User: This site is rich in threonine, glycine and alanine, with arginines nearby, so a binder has few large hydrophobic side chains to grip. The target is an autotransporter outer membrane beta-barrel domain-containing protein from Pseudomonadota.

Target: MPDINLSAGGNRSIKYKDMGDGTQAEVVYIGGGSTGASSALPAGTDRSGTITTGGTAQTLAPSNASRVSLTGQNISTGDLWINEIGGTAAVNGTGSYKIASGQAFSIGTNRAISIVGATTGQQFTATET

Starting minibinder: SEEERRRALRRYLRLNREDFERMKRDAIRNGVPDLRAFKYATLKMIYTSALERGFSPEEVYEGMKEEFPKYAEFFEEFRRQ

Predicted structure:
């Protein structure tokens, strides 16, 4: 999405709330995106799965410039580790963080996301929007 | 338009190439046991996600070969599945 029009331009009748009453305080997000054509978001993609091989990282989702979020939950009994910045997830690894058993996670980056767990078959849920 | 679609696919593949190369370096550094399986699965997800975004199989196949020329044999397998 071209960045040229999102904050300053576009459909004034849509973008401007009443300036006199609340003074235009609606512009807090710096959402990226194309020139007005990209207002609709995809319905979402299921990224749920299991650790295919314990100790070996796997990709959870490829990079996606249109991603609003990827949210999910570790529903296994052991830790999972996530790298959300385009690297490879590793237990106690740089760029990775732990998701304990039962813990939910929410990812707002647009880079590739990878995941690892020590035990083959660890389950997780995930939805990318 | 068709030009916009081609540009969108190219941007998608290029961003994923950047991440793939980083993921590959990290995987090697971290001692991932089966590097080939890791690459295969990652490229397959890039491929299938492009199809889910509405790009045609032919566009995706040709684009993947262009951006990931070393792995053309993988994309032949993906097409057959």
């Amino acid at each position: 999405m071209p960045d040229i029009n999102l904050s300053a331009g576009g459909n004034r009748s849509i973008k401007y709330k009443d300036m006199g009453d609340g003074t235009q305080a609606e512009v807090v997000y710096i959402g990226g995106g194309s020139t007005g054509a990209s207002s609709a978001l995809p319905a979402g993609t299921d990224r749920s799965g299991t650790i295919t091989t314990g100790g070996t990282a796997q990709t959870l989702a490829p990079s996606n410039a249109s991603r609003v979020s990827l949210t999910g939950q570790n529903i296994s009994t052991g830790d999972l580790w996530i790298n959300e910045i385009g690297g490879t997830a590793a237990v106690n690894g740089t760029g990775s963080y732990k998701i304990a058993s039962g813990q939910a996670f929410s990812i707002g980056t647009n880079r590739a996301i990878s995941i690892v767990g020590a035990t083959t078959g660890q389950q997780f849920t995930a939805t990318e929007t | 338009s068709e030009e916009e679609r081609r540009r969108a696919l190219r941007r998608y593949l290029r961003l994923n190439r950047e991440d793939f190369e980083r993921m590959k370096r990290d995987a090697i550094r971290n001692g991932v046991p089966d590097l080939r399986a890791f690459k295969y699965a990652t490229l397959k997800m890039i491929y299938t996600s492009a199809l889910e975004r509405g790009f045609s199989p032919e566009e995706v196949y040709e684009g993947m070969k262009e951006e990931f020329p070393k792995y053309a044999e993988f994309f032949e397998e993906f097409r057959r599945q």

Reply: The binder meets the target's loops and strands with two helices and their connecting loop. All structures and binding changes here are computed, with none measured in the lab.

User: How should binder variant N30R rank against the start?

Reply: Far above it in predicted binding. In helix 1, N30 only grazes target T88 and A90. Arginine hydrogen-bonds to the backbone of target T88 and T94 and packs against A90, probably thanks to its reach. The pose shifts, bringing binder A27 against target T88. N30R is carried forward.

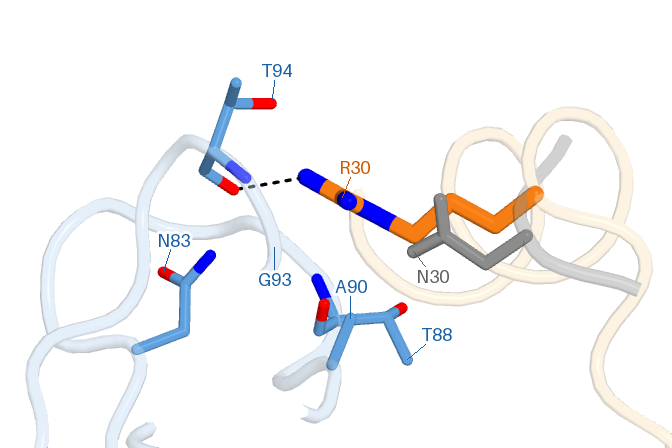
N30R near target T88, A90 and T94, with the old side chain gray, the new one orange and target residues blue. These views use one predicted model apiece and draw its polar contacts as dashes; the text counts only contacts that most of the models share.

User: Should L15R with T42D be avoided?

Reply: Yes, predicted binding drops sharply, and no reliable pose emerges. Binder L15 lies against target S63 and R111, while T42 in helix 2 hydrogen-bonds to target T59. Repulsion from target R111 or a charge crowded against T59 could be responsible.

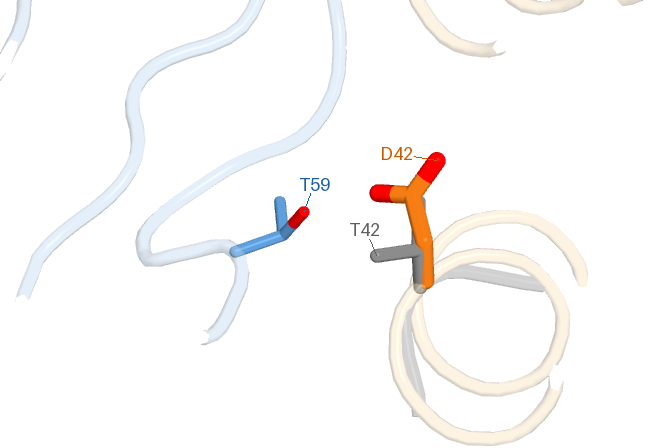
T42D by target T59, overlaid on the earlier pose.

User: Tell me whether E4D with R22Y affects binding.

Reply: It seems to: modelled binding weakens. Binder position 4 makes no lasting contact either way. Tyrosine at 22 keeps the packing on target G86, adds G87 and removes a positive charge near R111, so the contacts don't explain the loss.

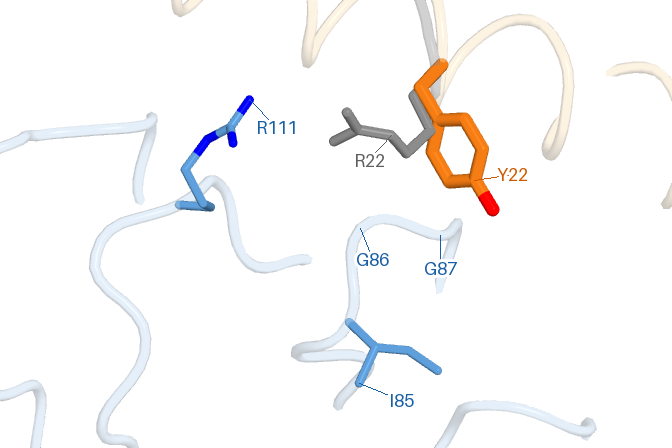
R22Y beside target G86, G87 and R111.

User: How does Y12F with A41N look?

Reply: Promising: predicted binding improves greatly. Binder position 12 only brushes the target before and after. A41 has no steady contact, whereas asparagine packs against target Q58 and hydrogen-bonds to the T59 backbone. An amide suits exposed strand backbone, though this step cannot apportion credit. Both substitutions join N30R.

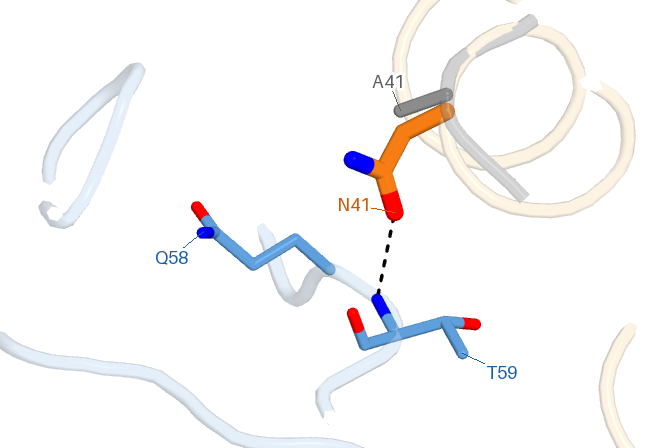
A41N beside target Q58 and T59.

User: I only have budget for variants that improve binding. Does D19L with D26Q qualify?

Reply: It doesn't; computed binding falls steeply, leaving no dependable pose. Binder D19 forms a salt bridge with target R111 and hydrogen-bonds to S63 and the A112 backbone, none of which a leucine side chain can do. Binder D26 bonds to the target's T88 backbone, and glutamine may be too long. Either loss could matter.

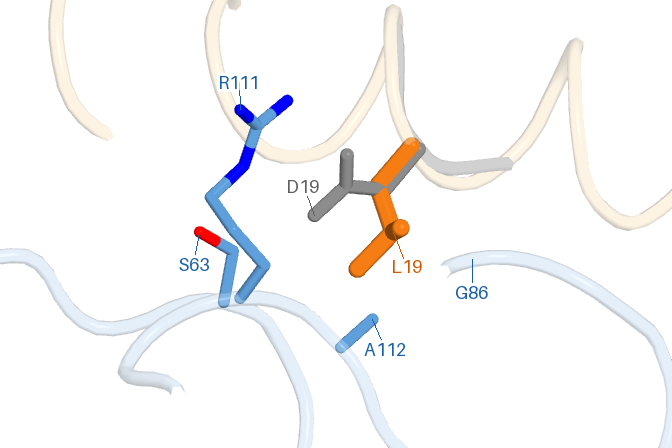
D19L near target S63, R111 and A112, overlaid on the earlier pose.

User: Does F12W strengthen the binder's hold?

Reply: No, binding is predicted to weaken. Binder F12 skims target S63, while tryptophan packs against P62 and hydrogen-bonds to the S63 backbone. The added contacts don't account for the decline.

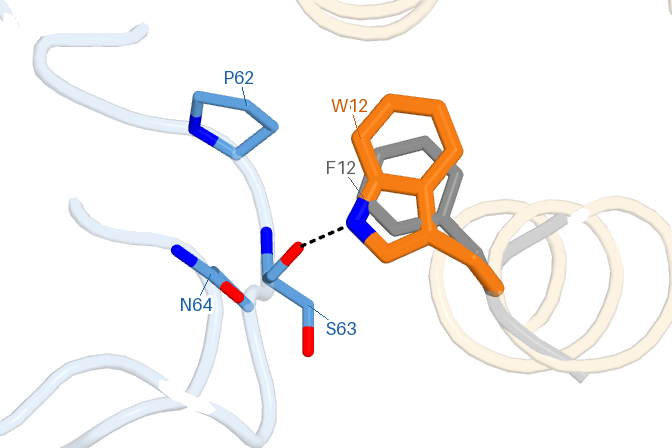
F12W beside target P62, S63 and N64.

User: Where does R22S with N41L rank against the best design so far?

Reply: Below it in predicted binding. Serine at binder position 22 trades packing on target G86 for a hydrogen bond to its backbone. Leucine at 41 rests against target T52, giving up Q58 and the T59 backbone bond. That lost bond is a plausible cause, though the serine may contribute.

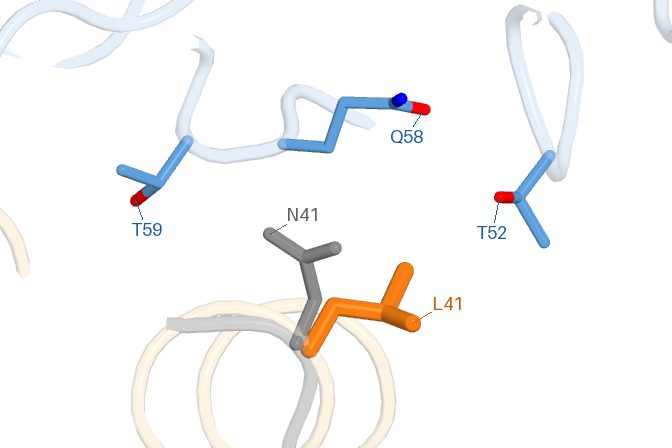
N41L near target T52, Q58 and T59.

User: Is P33D with T42N one to avoid?

Reply: Yes, modelled binding drops heavily, and the pose is uncertain. P33 in the binder's loop sits against target G55, and aspartate would make that loop more flexible and more charged. Asparagine may not reproduce binder T42's packing and hydrogen bond with target T59. Both T42 replacements come with a second substitution, so its importance remains an inference.

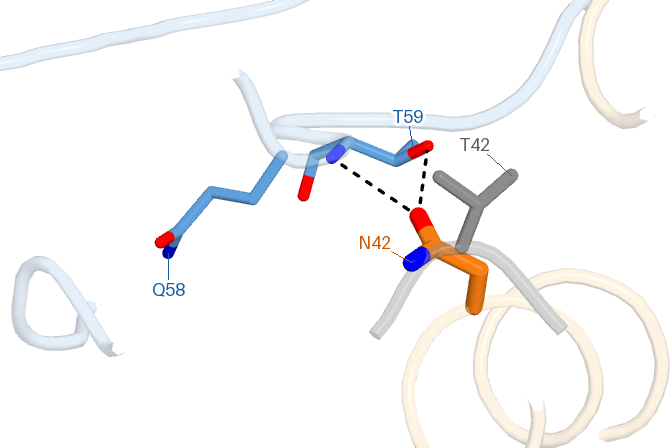
T42N beside target Q58 and T59.

User: Does F38Y with R53Q affect binding?

Reply: It seems to: predicted binding improves. Binder F38 packs against target A57 and T88. Tyrosine keeps both, adds Q58 and hydrogen-bonds to T88, as suits a ring bearing a hydroxyl. Glutamine at binder position 53 gives up arginine's bond to target N64, and binder A27 loses its backbone bond to target T88. The tyrosine is the likelier source of the gain, but isn't tested alone. Both substitutions are kept.

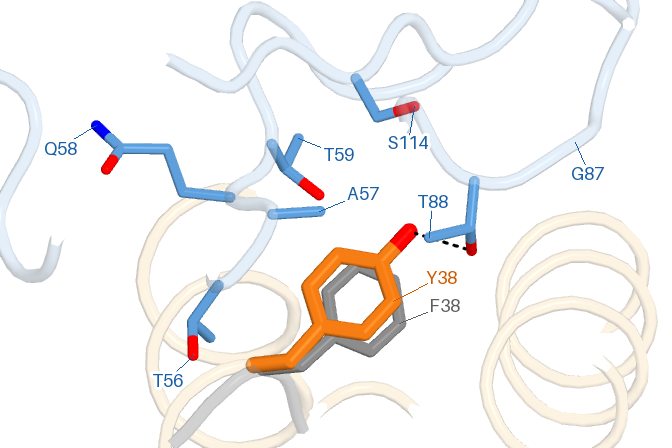
F38Y among target A57, Q58 and T88.

User: How does N41V look for binding?

Reply: Poor; computed binding deteriorates. Valine only grazes target Q58 and T59 and has no side-chain group to replace the hydrogen bond. This single substitution supports a role for the amide of binder N41.

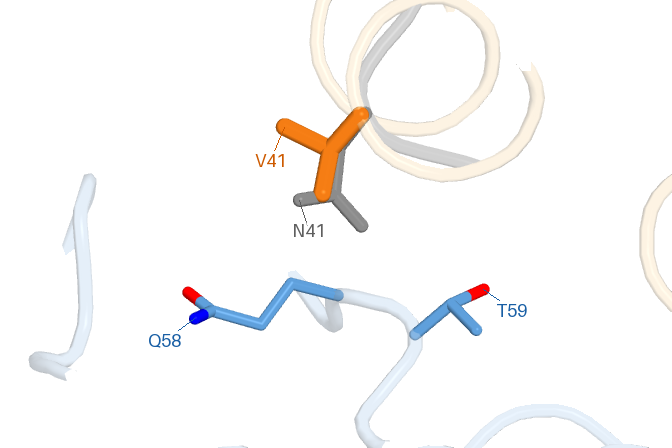
N41V beside target Q58 and T59.

User: Does M23F with E52K qualify for my budget?

Reply: It doesn't; predicted binding goes far down, with no trustworthy pose. Binder M23 packs against target A112, where a rigid ring may not fit. Binder E52 forms a salt bridge with target R47, which lysine would be expected to repel. The two effects can't be separated.

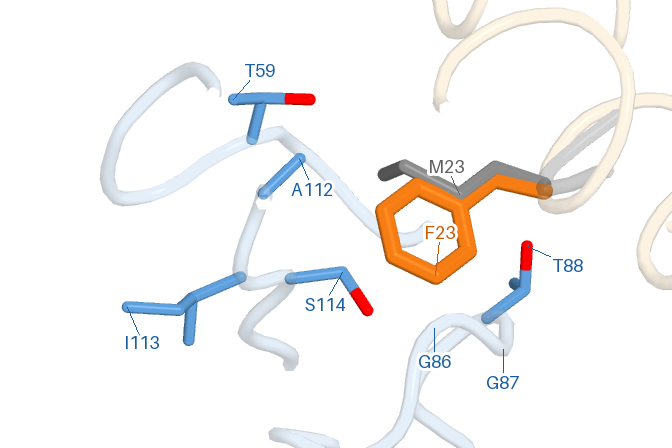
M23F near target T88 and A112, overlaid on the earlier pose.

User: Does N16L with R22Y tighten the hold?

Reply: No, modelled binding gets much weaker, and no convincing pose remains. Binder N16 hydrogen-bonds to the target's S63 backbone, and R22 now bonds to the target's G86 backbone. Leucine cannot replace the first bond, and tyrosine may not preserve the second.

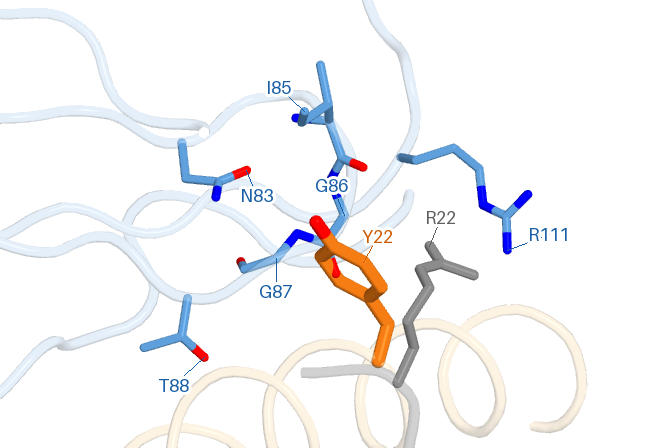
R22Y near target G86, G87 and R111, overlaid on the earlier pose.

User: How should E18N with A27L rank?

Reply: Below the best design so far, by prediction. Neutral asparagine loses binder E18's salt bridge with target R111. Binder A27 packs against target T88, whereas leucine only skims T56, A57 and T88. The pose shifts, and binder L15 loses its packing. Lost charge pairing, added bulk or both may be responsible.

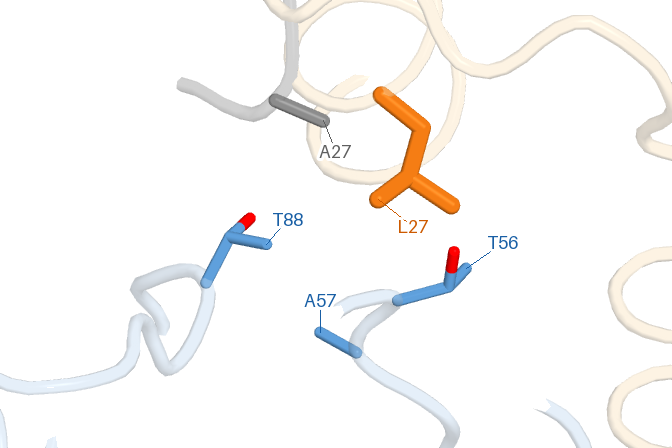
A27L near target T56, A57 and T88.

User: Should D34Q with N41L be avoided?

Reply: Yes, predicted binding drops a long way. D34 in the binder's loop packs against target T56 and bonds to it through its own backbone. Glutamine makes only glancing contact with target T53 and T56, though binder P33 picks up a backbone bond to T56. Leucine at 41 again forfeits the bond to target T59, and both losses may contribute.

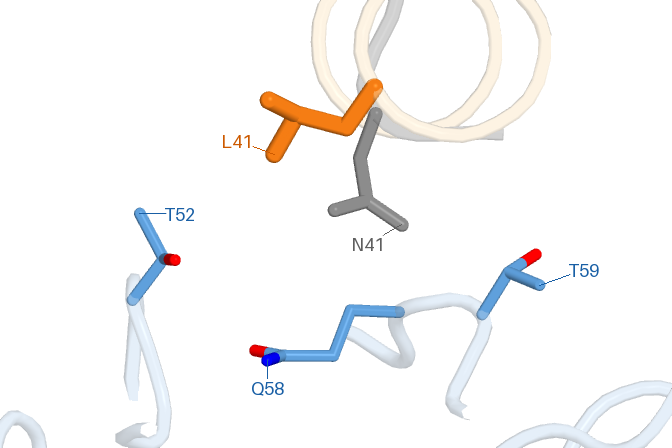
N41L with target T52, Q58 and T59.

User: Tell me whether F12W with I46T affects binding.

Reply: It seems to: computed binding weakens greatly, without a reliable pose. Binder F12 and I46 only brush target S63 and P62, respectively, so the contacts explain little. Tryptophan is already unfavorable alone, and the smaller, polar threonine might disturb the binder's own packing.

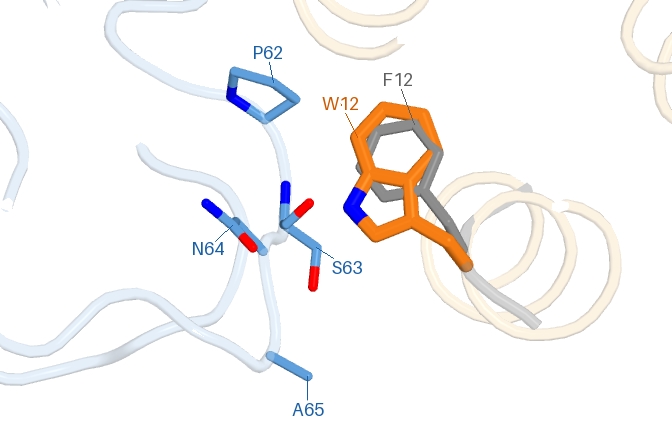
F12W near target P62 and S63, overlaid on the earlier pose.

User: How does L15Y look?

Reply: Unremarkable, with predicted binding about unchanged. Binder L15 packs against target S63 and R111, and tyrosine touches them only lightly, suggesting some tolerance here. Leucine stays.

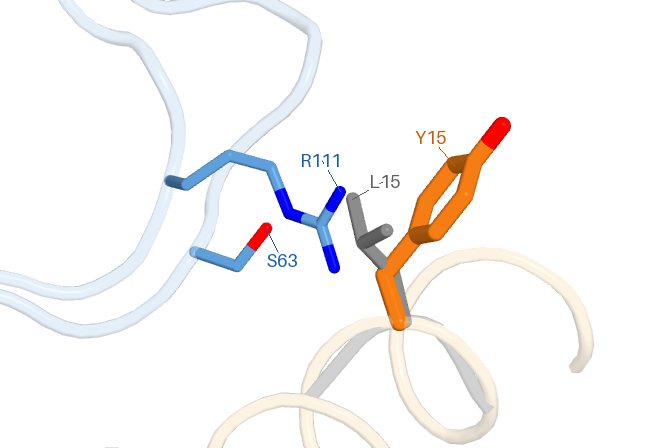
L15Y beside target S63 and R111, with the old binder overlaid on the new pose.

User: Which design comes out best, and what does this target want?

Reply: The best carries Y12F, N30R, F38Y, A41N and R53Q. It has a confidently modelled interface and is predicted to bind far better than the start.

Final design: SEEERRRALRRFLRLNREDFERMKRDAIRRGVPDLRAYKYNTLKMIYTSALEQGFSPEEVYEGMKEEFPKYAEFFEEFRRQ

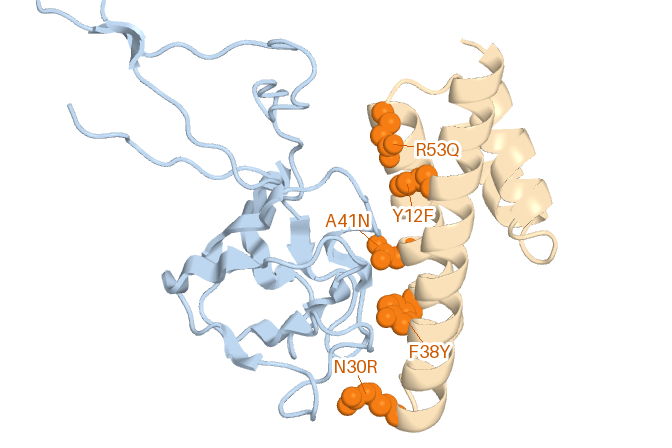
The whole final complex, with the target pale blue, the binder pale orange and side chains that differ from the start as orange spheres.

The predictions favor polar side chains that reach the target's exposed backbone. The clearest cases are binder R30, which bonds to target T88 and T94, and binder N41, which bonds to target T59. Evidence from paired substitutions also supports keeping binder N16, R22 and D26 against the backbone of target S63, G86 and T88.

They likewise favor acids facing the target's arginines, with binder E18 and D19 at R111 and binder E52 at R47. Binder Y38 and T42 combine packing with hydrogen bonds, while M23, A27, P33 and D34 fit against small target residues. These preferences also rest on paired changes.

The predictions argue against hydrophobic replacements at binder position 41, tryptophan at 12 and, less certainly, extra bulk at 23 or 27 and positive charge facing the target's arginines. Added contacts alone do not ensure better predicted binding.